# Designing a nanobody against a DUF1659 domain

A lone tyrosine supplies the only aromatic ring in this site on a DUF1659 domain-containing protein from Bacillota. It sits on a strand beside a short loop and a helical face rich in aliphatic side chains. All structures and outcomes described here come from prediction, and none from experiment.

Target sequence: MALSSTTIATDLVLVMDNGVGASGQVLTKARKYGAVKTTAVNNDIYAVAQIISGLQDQSLVAVQRKDTVEIENF

Starting nanobody: QVQLQESGGGLVQAGGSLRLSCAASAANTHFDVMGWYRQAPGKERAAAAAAFDFFPSQAADSVKGRFTISRDNAKNTVYLQMNSLKPEDTAVYYCAAFRLTGTFEDYWGQGTQVTVSS

The predicted pose of the binder on its target:
Amino acid sequence: MALSSTTIATDLVLVMDNGVGASGQVLTKARKYGAVKTTAVNNDIYAVAQIISGLQDQSLVAVQRKDTVEIENF
Amino acid sequence: QVQLQESGGGLVQAGGSLRLSCAASAANTHFDVMGWYRQAPGKERAAAAAAFDFFPSQAADSVKGRFTISRDNAKNTVYLQMNSLKPEDTAVYYCAAFRLTGTFEDYWGQGTQVTVSS
């Protein structure tokens, strides 16, 4: 039994600063981008997030990478 | 040495189209991102669109559906197709190129004027 795993999809999620709520709490907004190359390295993903945040004119709070992995038995 | 040269700007009627081009003169240099920024009179420079080698192209919300960015890696050239132009699109458009080599490096063109008349 030889199990293997393959990343079949990668999504980028940008958590953006969305101002301050009525109680003074920091509000955030998530933006999800699909079709990221599954082989992309995290340094490049983070740099892309910074460029996209400039397009949105909003500050990044966090950058998240969501991978979907398929497990197969060969 | 990296030099970026924009072309294709000019005067156009509202509802019209323009195609901007930007060629990077840099032997043996690969850019991970090429994009377009614009600066309207009295405003700060803002990103309009970016094309990535490893990620789908993105455009600012204000131009989404109207502007399309593309690039020709063989010529180190990026294009901005601008359709359904509005007077509010009047700005100086700057080409930008970025290298993501663990250290962020940015390169900028001199800008090309786009004027949209009503």
């Amino acid at each position: 039994m030889a199990l293997s795993s393959t990343t079949i999809a990668t999504d980028l999620v940008l958590v953006m600063d969305n101002g301050v709520g009525a109680s003074g709490q920091v509000l955030t907004k998530a933006r999800k981008y699909g079709a990221v190359k599954t082989t992309a390295v995290n340094n490049d993903i983070y740099a892309v997030a910074q460029i996209i945040s400039g397009l949105q004119d909003q500050s990044l709070v966090a950058v998240q990478r969501k991978d979907t992995v398929e497990i197969e038995n060969f | 040495q990296v030099q970026l040269q924009e072309s294709g700007g000019g005067l156009v009627q509202a509802g019209g189209s323009l195609r901007l081009s930007c060629a990077a003169s840099a032997a043996n240099t690969h850019f991970d991102v090429m994009g377009w920024y614009r600066q309207a009179p009295g405003k700060e420079r803002a990103a309009a669109a970016a094309a990535f080698d490893f990620f789908p192209s993105q455009a600012a919300d204000s131009v989404k559906g109207r502007f399309t960015i593309s690039r020709d890696n063989a010529k180190n050239t990026v294009y901005l197709q601008m359709n359904s132009l509005k007077p509010e699109d009047t700005a100086v458009y700057y080409c930008a190129a970025f290298r993501l080599t663990g250290t962020f490096e940015d390169y900028w063109g001199q800008g090309t004027q786009v004027t949209v008349s009503s």

The nanobody is numbered sequentially, without an antibody numbering scheme. Its CDR2 initially reaches the target's tyrosine, Y33, and the helix around V48, while CDR3 meets target A47 and I51. Each design is compared with the parent sequence, the best one so far. Mutations always refer to the binder.

## F98Y

Predicted affinity is essentially unchanged by F98Y in CDR3. The original phenylalanine rests against target I51. The variant adds a hydroxyl but has no reliable pose, so its contacts are unknown, and F98 stays.

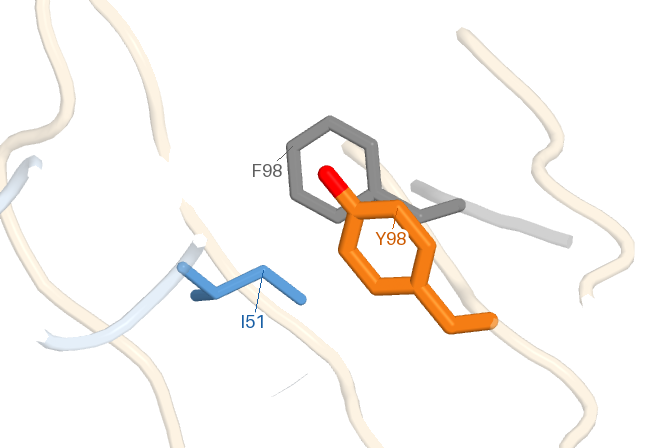
F98Y beside target I51, with the old side chain in gray, the new one in orange and target residues in blue. Each close-up shows one of several predicted models, with close polar atoms joined by dashes; some don't hold up in repeat predictions, and the text doesn't count them.

## Q58W

With Q58W in CDR2, predicted binding is weaker. Glutamine lies against target Y33, whereas the tryptophan variant cannot be placed with confidence. The rigid indole may be too bulky here, and the mutation is dropped.

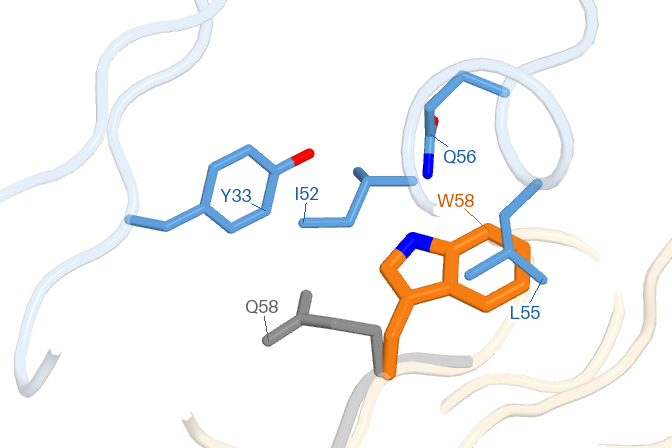
Q58W laid onto the earlier design's pose, with target Y33, I52, L55 and Q56.

## P56L

P56L in CDR2 comes out about level in the prediction. Proline touches target A35, but leucine finds no lasting partner. Elsewhere, binder D61 gains contact with target Q56 and a hydrogen bond to the backbone of target D57, whose negative charge it also approaches. These changes may offset one another. Proline is retained.

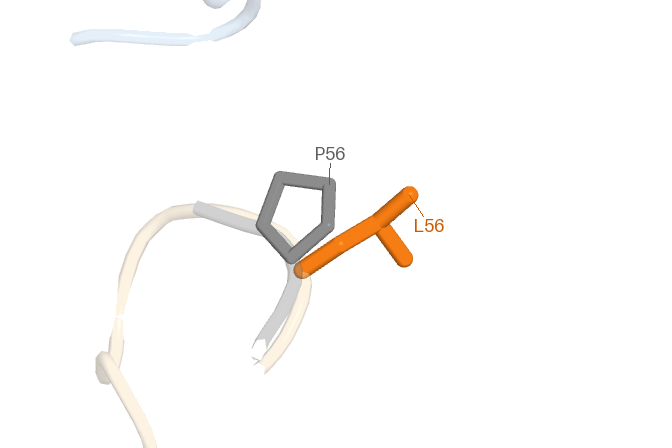
P56L, with the old binder laid onto the new pose and no target residue close enough to draw.

## D32N/F54I

Together, D32N in CDR1 and F54I in CDR2 leave predicted affinity much the same. In the parent, D32 has no persistent target contact, while F54 lies against target D44 and V48. Without a dependable pose for the variant, neither mutation can be interpreted, and neither is kept.

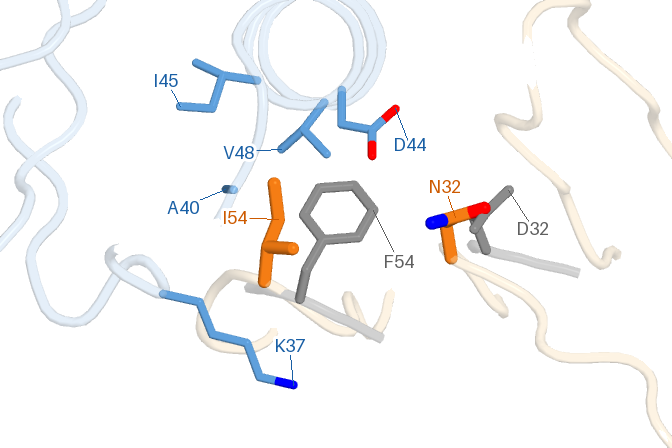
D32N/F54I, shown with target K37, A40, D44, I45 and V48.

## F54M/L100F

Predicted affinity increases with F54M in CDR2 and L100F in CDR3. M54 keeps the contacts with target D44 and V48, adds I45 and K37, and forms a main-chain hydrogen bond with the K37 backbone. Its flexible side chain plausibly fits between loop and helix more easily than a ring.

Where L100 reached only target A47, F100 also covers D44, V48 and I51. Binder D61 gains a salt bridge to target R31 as well. This comparison cannot divide the credit between the mutations, and both enter the parent sequence.

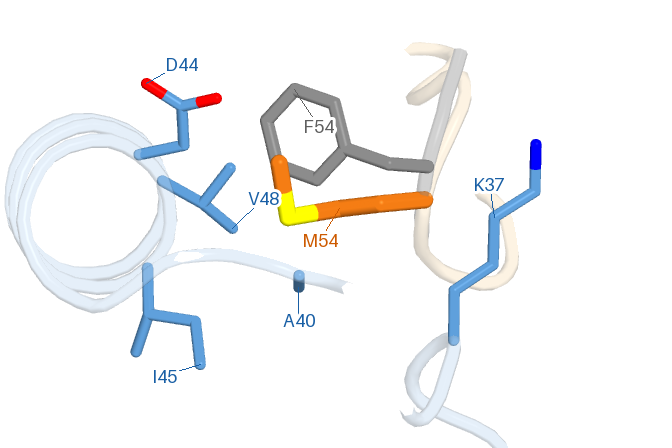
F54M among target K37, A40, D44, I45 and V48.

## Q58L/F104L

The prediction hardly moves for Q58L in CDR2 combined with F104L in CDR3. L58 extends the glutamine's contact with target Y33 to I52 and L55, while position 104 trades a glancing contact with target I51 for an equally faint one with A47. The wider hydrophobic contact at 58 brings no net benefit in this pairing, so the parent stands.

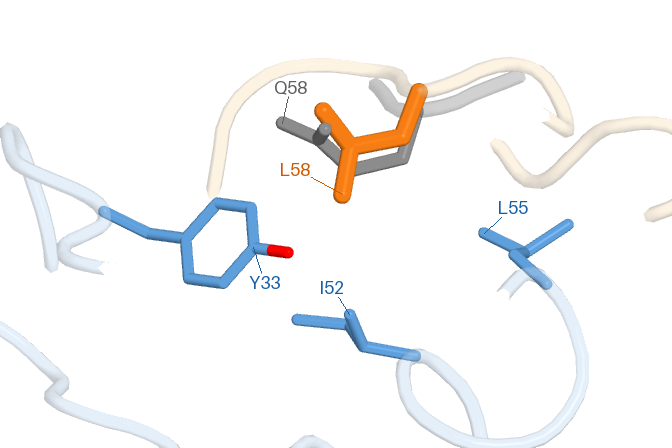
Q58L next to target Y33, I52 and L55.

## P56I/F104L

Predicted affinity falls sharply with P56I/F104L. In the parent, P56 meets target A35 and F104 grazes I51; the variant has no trustworthy pose. Since F104L was tolerated alongside Q58L, suspicion falls on the β-branched isoleucine, which may distort CDR2, although it is not tested alone. Both mutations are discarded.

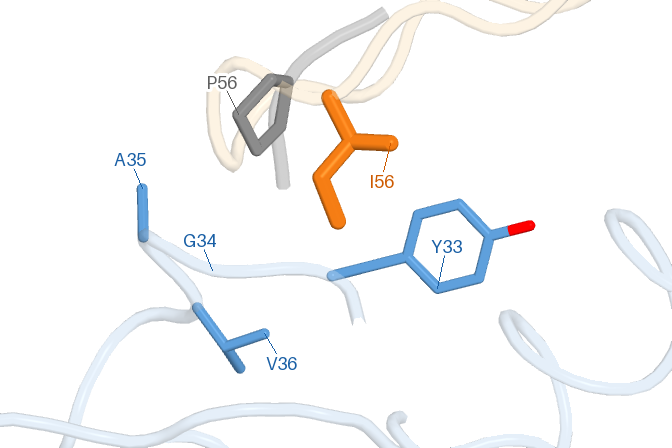
P56I beside target Y33, G34, A35 and V36.

## F100L

The reversion F100L comes out behind in the prediction. Leucine retains only target D44, giving up A47, V48 and I51, and a new contact between binder A60 and target L55 does not compensate. This isolates a contribution from F100, whose broad ring probably spans the helical face better. Phenylalanine stays.

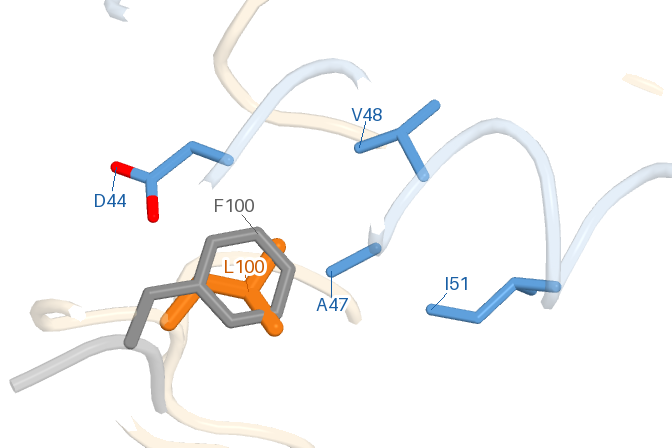
F100L against target D44, A47, V48 and I51.

## F100R

Predicted affinity also decreases with F100R. Arginine could in principle pair with target D44, but the rest of the patch under F100 is nonpolar and probably suits a charge poorly. No reliable pose is available to check this, and the mutation is rejected.

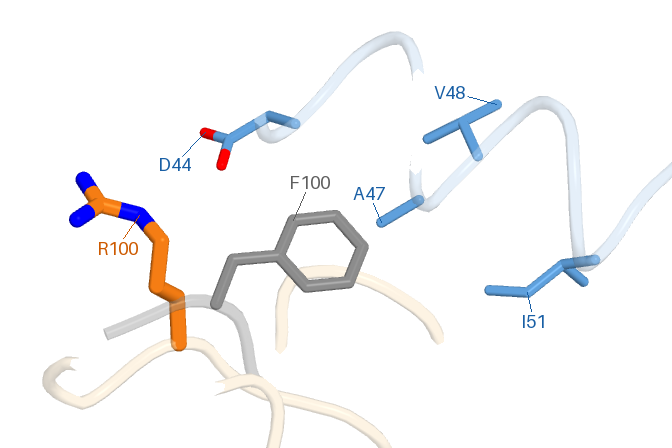
F100R laid onto the earlier design's pose, with target D44, A47, V48 and I51.

## F52Y

F52Y in CDR2 makes predicted binding much weaker. The parent's phenylalanine nestles among target V48, I51 and I52, while the variant's placement is uncertain. Burying a hydroxyl among side chains that cannot hydrogen-bond to it is a likely cost. F52 remains.

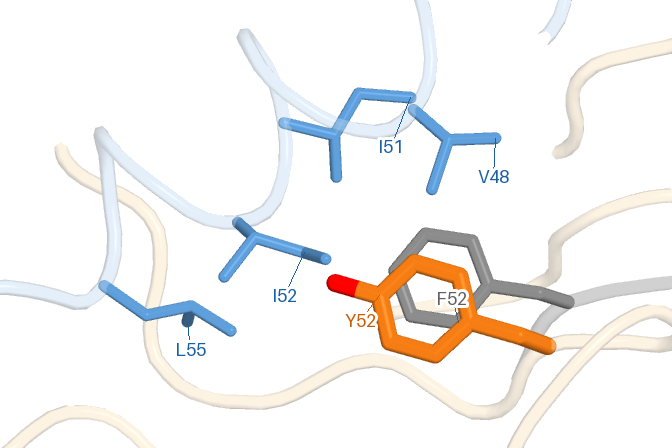
F52Y with target V48, I51, I52 and L55.

## F104M

Predicted affinity rises with F104M. Phenylalanine only brushes target I51, whereas methionine settles against it. An unbranched, flexible chain may reach this surface more readily than a rigid ring. M104 joins the parent sequence.

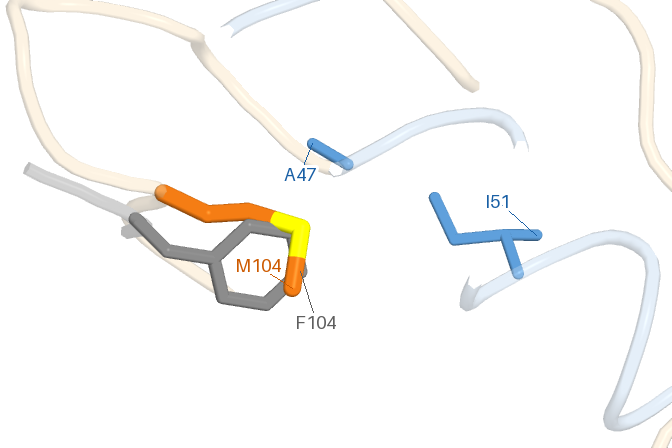
F104M near target A47 and I51.

## D53S

D53S in CDR2 lowers predicted affinity. Aspartate makes only marginal contact with target K37, and the serine variant gains a hydrogen bond to that residue involving the backbone. The bond does not account for the decline, which might reflect lost attraction between aspartate and lysine. D53 is kept.

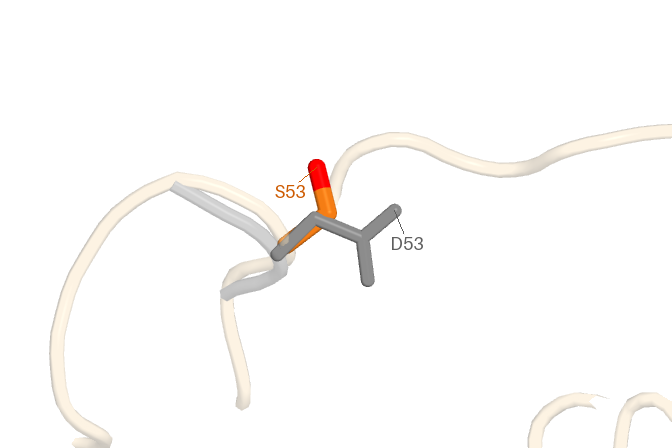
D53S, with no target residue close enough to draw.

## F52Y with M104 present

On the parent carrying M104, F52Y again falls far behind in the prediction. This time a pose is available: tyrosine touches target V48, I51 and I52 just as phenylalanine does, and binder A60 gains contact with target L55. With the ring's partners preserved, the hydroxyl is the likely liability, and the parent is unchanged.

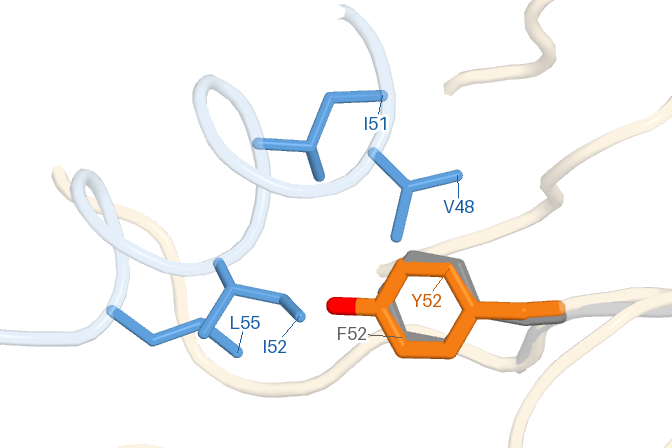
F52Y in the M104 background, with target V48, I51, I52 and L55.

## V33M

Predicted binding weakens with V33M in CDR1. Both side chains contact target I51, and binder Q58 gains contact with target I52, so the contacts offer no clear explanation. The longer chain may crowd other binder residues gathered around I51. Valine stays.

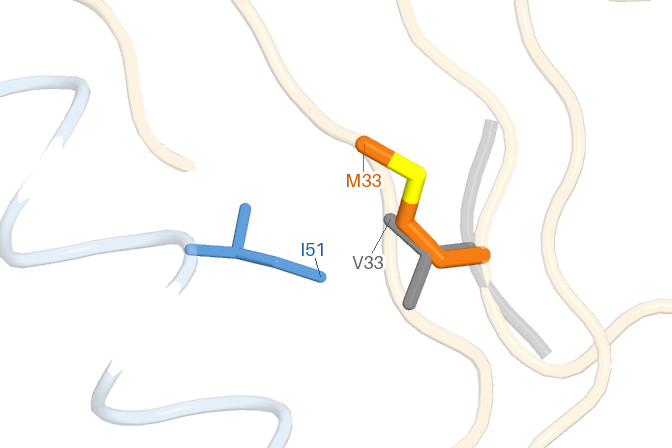
V33M beside target I51.

## F55L

F55L in CDR2 comes out ahead in the prediction. Leucine meets the same target residues as phenylalanine: Y33, V36 and I52. The contacts alone do not explain the gain, though a smaller hydrophobic side chain may fit with less strain. The mutation is carried forward.

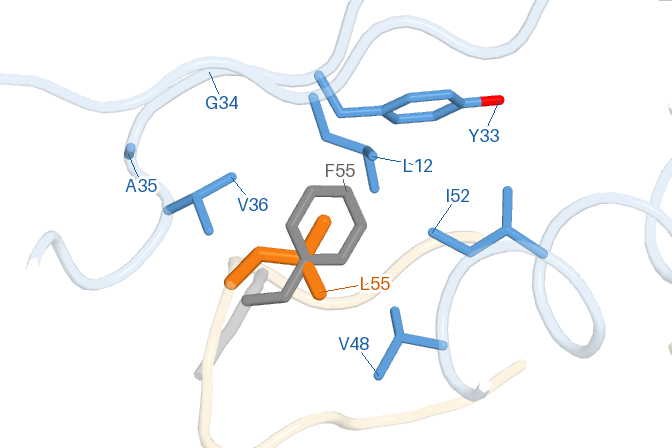
F55L among target L12, Y33, G34, A35, V36, V48 and I52.

## F52Y with F55L present

Predicted affinity decreases when F52Y is added to this new parent, though less steeply than before. Tyrosine preserves the contacts with target V48, I51 and I52, but binder L55 loses touch with target I52. The result again suggests a poorly accommodated hydroxyl, and phenylalanine is retained.

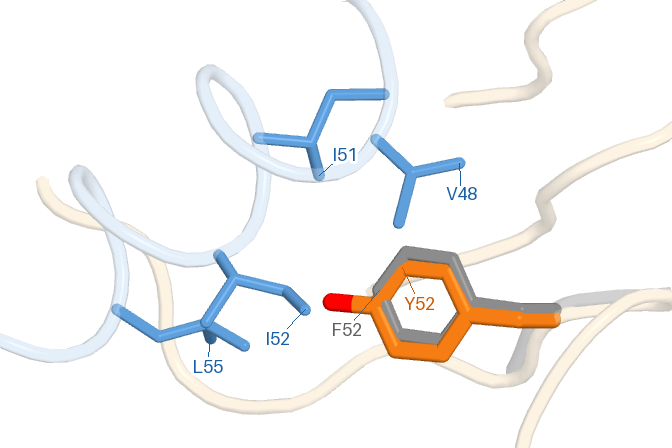
F52Y in the F55L background, with target V48, I51, I52 and L55.

## A59P

With A59P in CDR2, predicted affinity falls. Alanine makes a backbone hydrogen bond to target Q56, whereas proline merely skims target L55. Proline lacks an amide hydrogen and restricts the main chain, either of which could cost that bond. Binder D61 gains a main-chain hydrogen bond with target L55 but also nears the like-charged target D57. The mutation is not adopted.

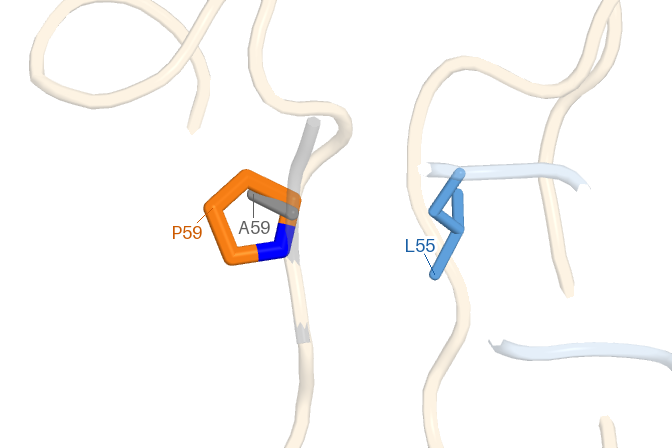
A59P next to target L55.

## The resulting nanobody

The best design carries F54M/F55L/L100F/F104M. Its predicted binding is much stronger than that of the starting nanobody, and its interface is modelled with moderate confidence.

Final sequence: QVQLQESGGGLVQAGGSLRLSCAASAANTHFDVMGWYRQAPGKERAAAAAAFDMLPSQAADSVKGRFTISRDNAKNTVYLQMNSLKPEDTAVYYCAAFRFTGTMEDYWGQGTQVTVSS

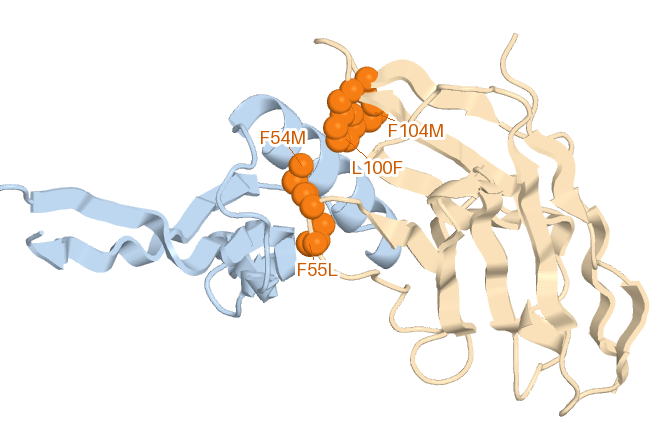
The whole final complex, with the target in pale blue, the binder in pale orange and side chains that differ from the start as orange spheres.

## What this target wants from a binder

The predictions favor hydrophobic coverage of the target's helical face. Binder F52 lies over V48, I51 and I52, and F100 over D44, A47 and V48; phenylalanine is preferred to the alternatives tried at both positions. Target I51 is further surrounded by a compact V33, the ring of F98 and a flexible M104 from the binder.

Toward the target's strand and loop, the favored design uses nonaromatic hydrophobic side chains. Leucine at binder position 55 meets target Y33, V36 and I52. Methionine at 54 reaches from target K37 to V48, although its benefit is never isolated. At the polar rim, the model retains binder D53, the backbone hydrogen bond from A59 to target Q56, and the salt bridge from D61 to target R31.

The predictions argue most consistently against tyrosine at binder position 52. They also disfavor leucine or arginine at 100, tryptophan at 58, methionine at 33, serine at 53, proline at 59 and the P56I/F104L pair. Additional contacts alone do not ensure higher predicted affinity, and side-chain shape and polarity appear to matter at least as much.